The target is a WYL domain-containing protein from Parabacteroides sp. TM07-1AC.

Target sequence: MYRLRSRQRSNRLHILLDAIDKGRTVCFNYTSYYAKEKTYNIEVIPCFVRLFEHRWYLICEYPDHSQIRVLALEQMENLIYRRADASSIP

Starting binder sequence: MKRKWPAIIVLPDNPDNISKREYREIKKIIEKAAKKKKNKGLTPFELTLEDGGKKRTFKGVIRPVKEVLEEVEDLEELEKEAEKAFQ

Every structure described here, and every effect on binding, is predicted by computation rather than measured.

What happens when the binder takes the swaps Val65→Ile/Ala82→Val? Val65, in its second helix, rests against the target's Leu17 and Asp21, while Ala82, in its third, only grazes the target's Leu51.

Predicted affinity rises, and this design becomes the reference. Ile65 also reaches the target's Ile20, and Val82 settles against Leu51. Both add a little bulk beside hydrophobic side chains, probably filling spare room, though neither can be credited alone.

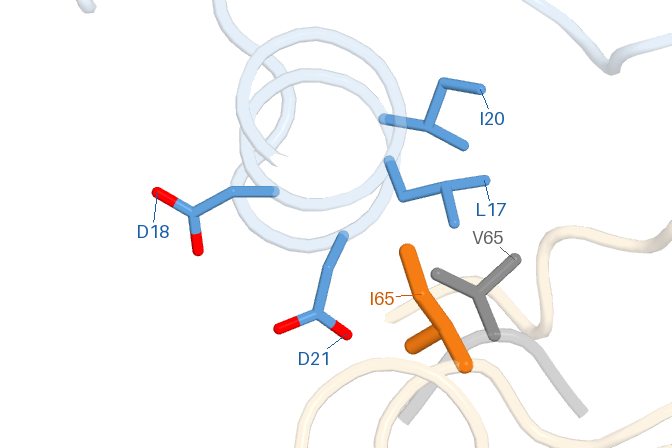
Val65→Ile near the target's Leu17, Asp18, Ile20 and Asp21, with the old side chain gray, the new one orange and target residues blue. Here and below, any dashes link polar atoms that lie close in one sampled model; the text goes by what most predictions agree on, which may be fewer bonds.

How does Ile65→Trp/Glu79→Tyr fare? Ile65 meets the target's Leu17, Ile20 and Asp21. Glu79, in the binder's third helix, forms a salt bridge with the target's Arg9, hydrogen-bonds to Trp56 and leans on Leu51.

The result is a poorer predicted binder and is dropped. Trp65 trades Ile20 for Asp18, while Tyr79 touches Leu51 and His54 but gives up Arg9 and Trp56. A backbone hydrogen bond between binder Ile9 and target Val49 also disappears. The lost charge pairing, the bulky rings or both could be responsible.

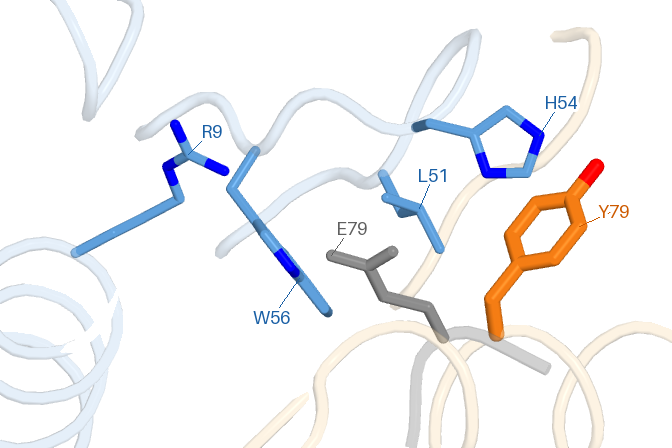
Glu79→Tyr with the target's Arg9, Leu51, His54 and Trp56.

What about Pro15→Gly/Lys54→Ser? Pro15 sits in a binder loop against the target's Arg50, and Lys54, in the third strand, has no lasting contact with the target.

Predicted affinity holds level, so the reference stays. Gly15 makes a backbone hydrogen bond to Arg50, perhaps making up for the missing ring, and Ser54 stays out of the interface.

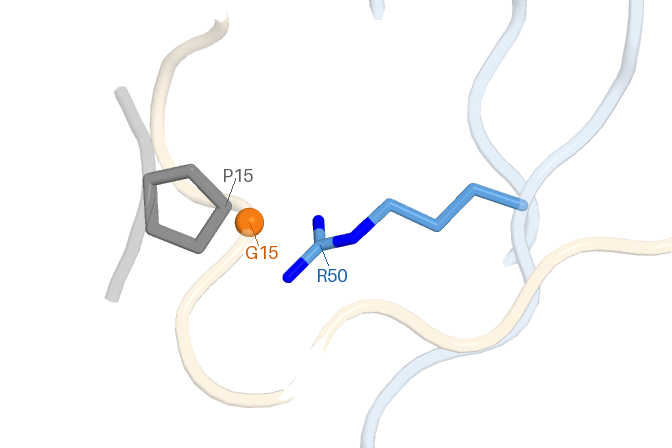
Pro15→Gly beside the target's Arg50.

What comes of Arg3→Met/Ile8→Val? The binder's Arg3 is a loop residue with no regular partner on the target. Ile8, in the first strand, lies against the target's Val49 and Trp56.

The design ranks about the same and is not kept. Met3 finds no partner either, and Val8 merely brushes Val49. A somewhat smaller branched side chain seems tolerable here, even without the Trp56 contact.

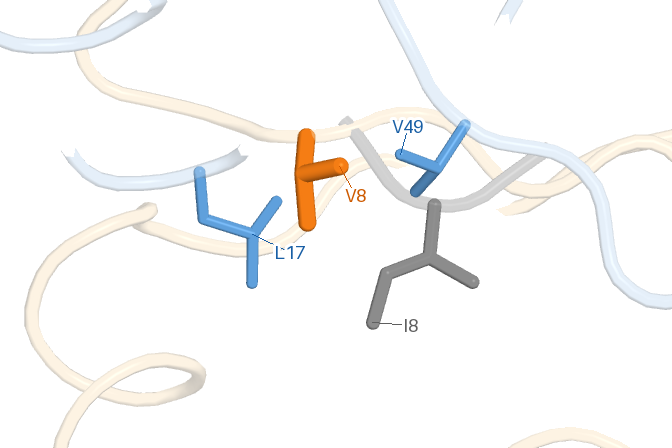
Ile8→Val near the target's Leu17 and Val49, with the old binder laid onto the new pose.

What does Val72→Ile do? In the current model, this residue of the binder's second helix makes no consistent contact with the target.

The design is about as likely to bind, by the model, and the reference keeps Val72. Ile72 reaches the target's Ser10 and His14, and binder Asn14 picks up target Phe52, but these added contacts bring no evident benefit.

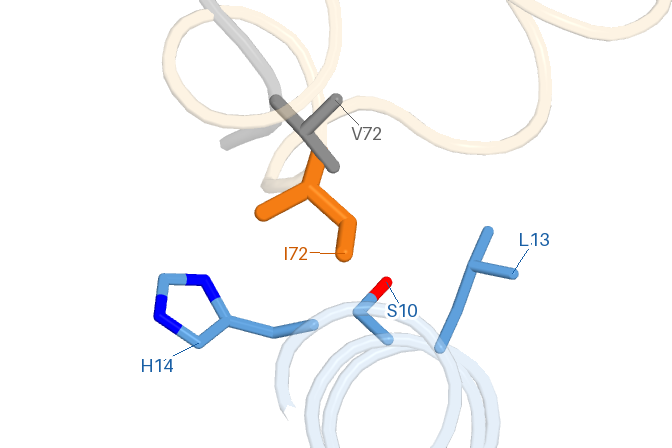
Val72→Ile facing the target's Ser10, Leu13 and His14.

And Pro6→Val? Pro6, in the binder's first strand, only skims the target's Leu17 and Asp21.

This design is expected to be a stronger binder and becomes the reference. Val6 nestles against Leu17. Elsewhere, binder Lys4 gains a hydrogen bond to the backbone of Asp21, and binder Ile9 takes over from Leu11 against the target's Arg50. Valine suits a strand better than proline does, so it plausibly steadies this segment while covering a hydrophobic spot.

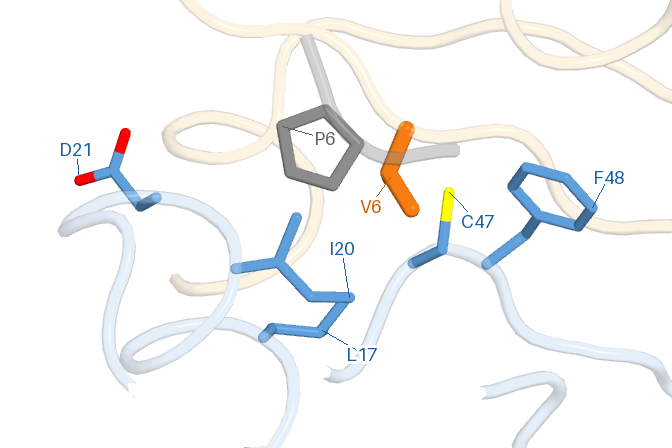
Pro6→Val among the target's Leu17, Ile20, Asp21, Cys47 and Phe48.

What follows from Ile8→Gly? The binder's Ile8 still sits against the target's Val49 and Trp56.

Predicted affinity falls sharply, and the swap is discarded. Gly8 hardly reaches Val49, and neighboring Ala7 loses both its contact with target Phe48 and its backbone hydrogen bond with Val49. New contacts from binder Pro15 and Lys27 do not compensate. Since valine was tolerated, the likely need is a hydrophobic, strand-favoring side chain, which flexible glycine cannot supply.

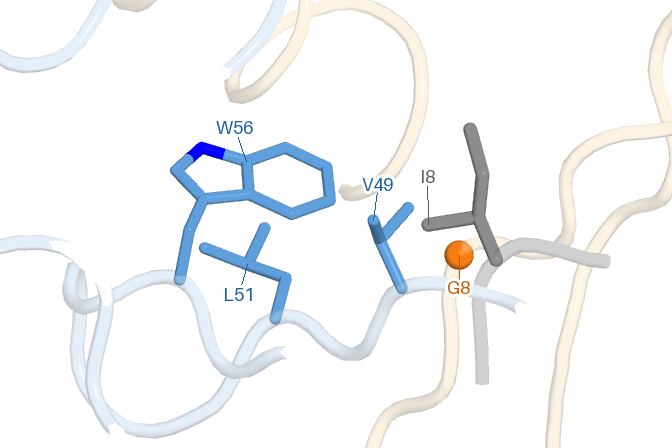
Ile8→Gly with the target's Val49, Leu51 and Trp56.

How does the binder respond to Ala7→Pro/Asn14→Met? Ala7, in the first strand, touches the target's Phe48 and pairs backbone to backbone with Val49. Asn14, in the following loop, lightly brushes the target's Arg50.

The design ranks worse and is set aside. Pro7 keeps both partners and Met14 lies against Arg50 and Ile59, but binder Pro12 loses its backbone hydrogen bond to Arg50, and binder Asp13 leaves Phe52. Proline may strain the strand, or methionine may displace the loop; this round cannot separate the two.

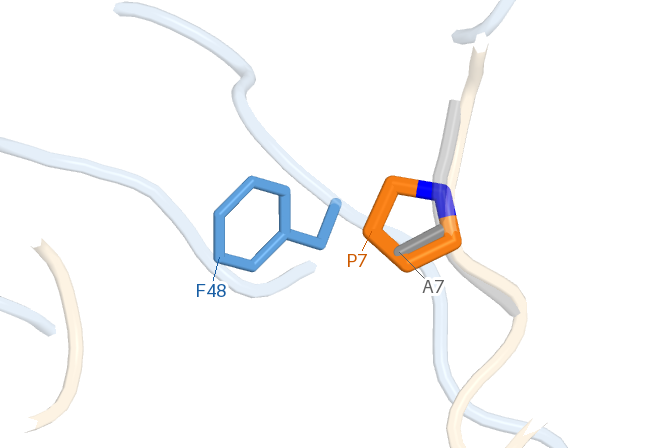
Ala7→Pro beside the target's Phe48.

What is the effect of Lys4→Ser/Asp13→Glu, both in binder loops? Lys4 lies along the target's Asp21 and hydrogen-bonds to its backbone. Asp13 touches the target's Phe52 and bonds to Arg50 through its own backbone.

Predicted affinity is essentially unchanged, as is the reference. Glu13 does what aspartate did, while Ser4 nearly loses touch with Asp21, suggesting that the lysine's bond contributes little.

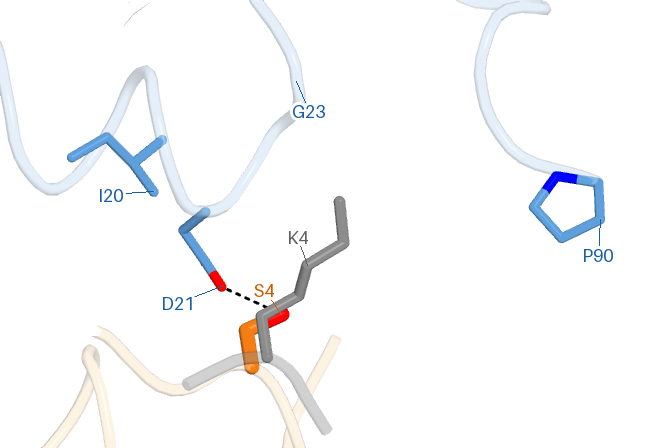
Lys4→Ser near the target's Ile20, Asp21, Gly23 and Pro90.

Where does Pro15→Leu/Glu83→Leu lead? The binder's Pro15 rests on the target's Arg50, and Glu83, in the third helix, is just within reach of the target's Leu51 and His54.

This is a better predicted binder, and it takes over as the reference. Leu15 stays on Arg50, Leu83 closes against Leu51, and binder Val10 gains a backbone hydrogen bond to Arg50, although binder Ile18 and Tyr23 each give up some packing. Replacing a charge with a hydrophobic side chain beside Leu51 is a plausible reason, but Leu15 may share the credit.

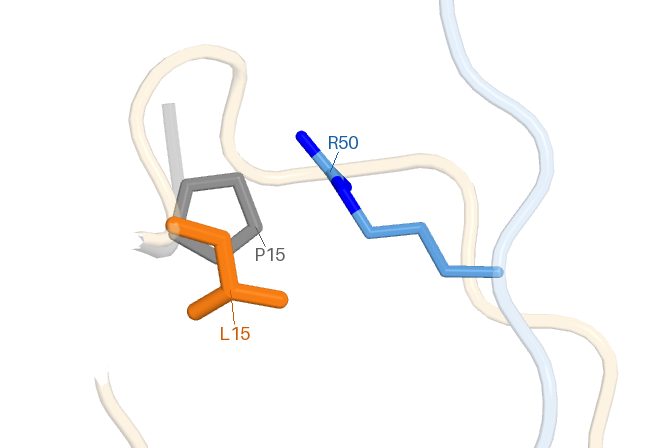
Pro15→Leu against the target's Arg50.

What about Val10→Ile/Lys27→Leu? Val10, in the binder's first strand, makes that backbone bond to Arg50. Lys27, in the first helix, lies against the target's Phe48.

The design ranks level with the reference, which stands. Ile10 keeps the bond and adds the target's Leu51, while Leu27 stays on Phe48. Leucine probably offers the ring much the same nonpolar surface as lysine's carbon chain.

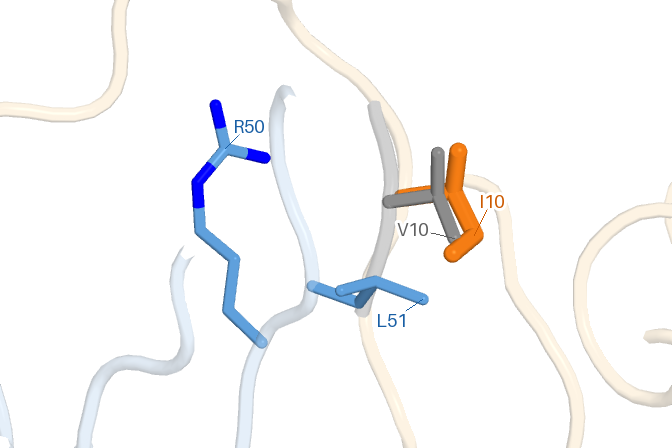
Val10→Ile with the target's Arg50 and Leu51.

How does Val6→Lys/Lys27→Gln turn out? The binder's Val6 covers the target's Leu17, and its Lys27 covers part of Phe48.

The design is far less likely to bind, by the model, and is dropped. Neither new residue holds a contact with the target. Binder Ala7 also loses Phe48 and its pairing with Val49, as it did with Gly8. A charge in the hydrophobic spot at position 6 may unseat the strand, though Gln27 could also contribute.

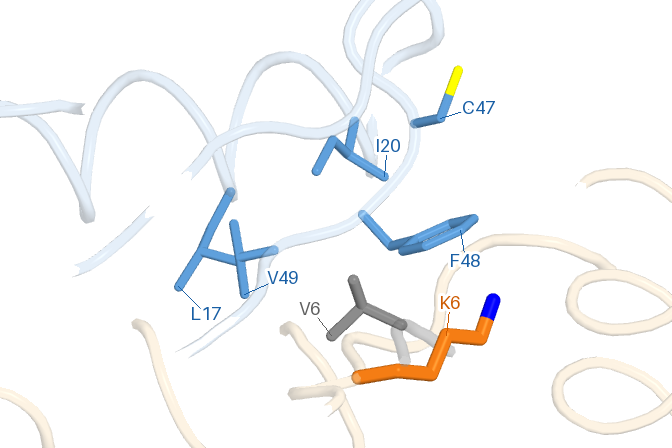
Val6→Lys among the target's Leu17, Ile20, Cys47, Phe48 and Val49.

What happens with Ile9→Phe/Asp13→Trp? The binder's Ile9 pairs with the backbone of the target's Val49 and Leu51, and its side chain meets Phe48, Arg50 and Ile59. Asp13 has its backbone bond to Arg50 and touches Phe52.

This design is expected to be a weaker binder, so the reference remains. Both aromatic residues keep their predecessors' partners, but binder Val10 loses its bond to Arg50. Crowding is possible, though the contacts do little to explain the decline.

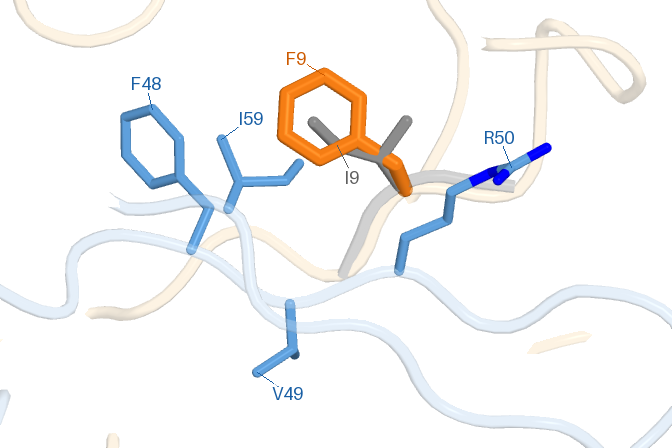
Ile9→Phe with the target's Phe48, Val49, Arg50 and Ile59.

What does Val6→Ile change? Val6 is the binder's strand residue against the target's Leu17.

Predicted affinity hardly moves, and valine is retained. Ile6 contacts the target's Phe48 and Val49 instead of Leu17. Either branched hydrophobic residue appears to suit this spot.

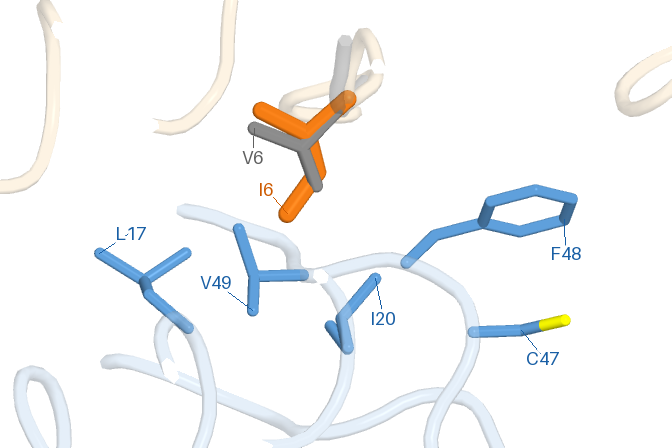
Val6→Ile among the target's Leu17, Ile20, Cys47, Phe48 and Val49.

And Asp16→Glu? This binder loop residue has only a glancing contact with the target's Val70.

The design ranks no differently and is not adopted. Glu16 is just as peripheral and carries the same charge, which probably explains the lack of effect.

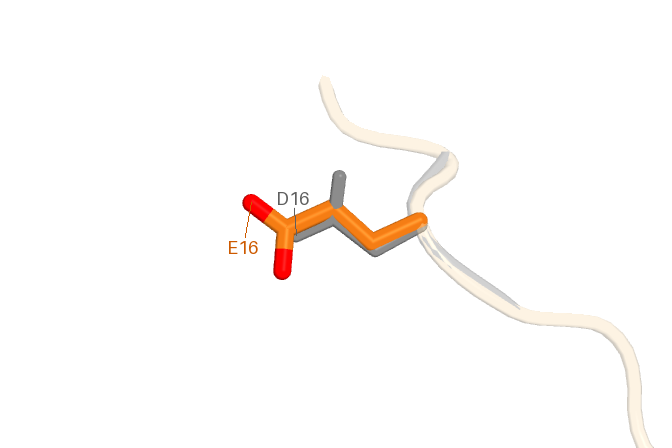
Asp16→Glu, with no target residue close enough to be drawn.

What comes of Asn17→Glu/Val72→Leu? The binder's Asn17, in a loop, grazes the target's Val70. In the present reference, Val72 sits against the target's Ser10, Leu13 and His14, with a backbone hydrogen bond to Ser10.

It is neither a better nor a poorer predicted binder, and the reference holds. Glu17 remains marginal. Leu72 keeps the bond and shifts its packing toward the target's Leu17, while binder Glu76 gains a hydrogen bond to target Tyr2. As with isoleucine, extra bulk at position 72 seems to add little.

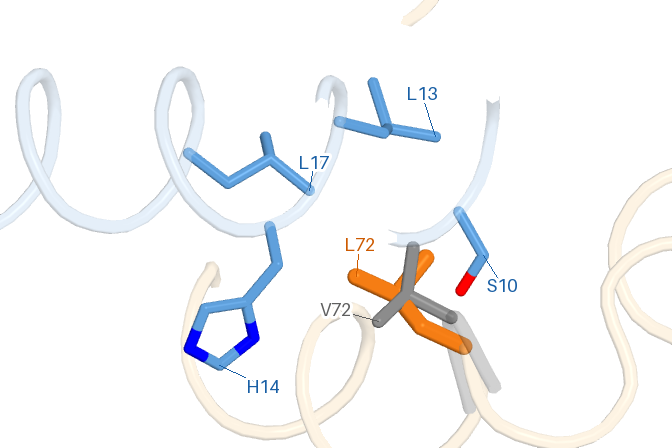
Val72→Leu facing the target's Ser10, Leu13, His14 and Leu17.

Which design is best overall? It carries Pro6→Val/Pro15→Leu/Val65→Ile/Ala82→Val/Glu83→Leu, ranks far better than the start and has a confidently predicted interface.

Final binder sequence: MKRKWVAIIVLPDNLDNISKREYREIKKIIEKAAKKKKNKGLTPFELTLEDGGKKRTFKGVIRPIKEVLEEVEDLEELEKEVLKAFQ

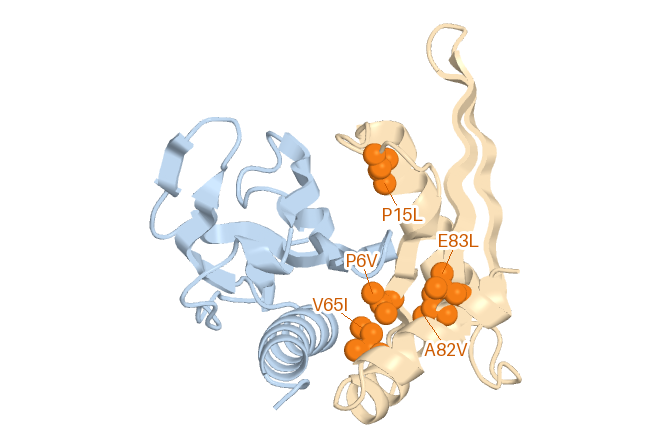
The final complex, with the target pale blue, the binder pale orange and side chains that differ from the start as orange spheres.

So what does this target want from a binder? The predictions favor a strand that pairs with the target's Val49 and Leu51 through binder Ala7 and Ile9, with valine or isoleucine at positions 6 and 8, followed by a loop offering backbone hydrogen bonds to Arg50. The binder's first helix covers the target's Phe48 with Tyr23, Ile26, Lys27 and Ile30, and Tyr23 also bonds to target Glu61.

The predictions also favor medium-sized hydrophobic side chains on the other helices: binder Ile65, Val68 and Leu69 over the target's Leu17, Leu78 on Trp56, and Val82 and Leu83 on Leu51. Among these, acidic Glu79 pairs with the target's Arg9.

Glycine at binder position 8 is the clearest thing to avoid. Lysine at 6 with glutamine at 27, proline at 7 with methionine at 14, and large aromatics at 9 and 13 or at 65 and 79 are also disfavored, though judged only in pairs. The swaps tried at peripheral loop positions, and added bulk at 72, make little predicted difference.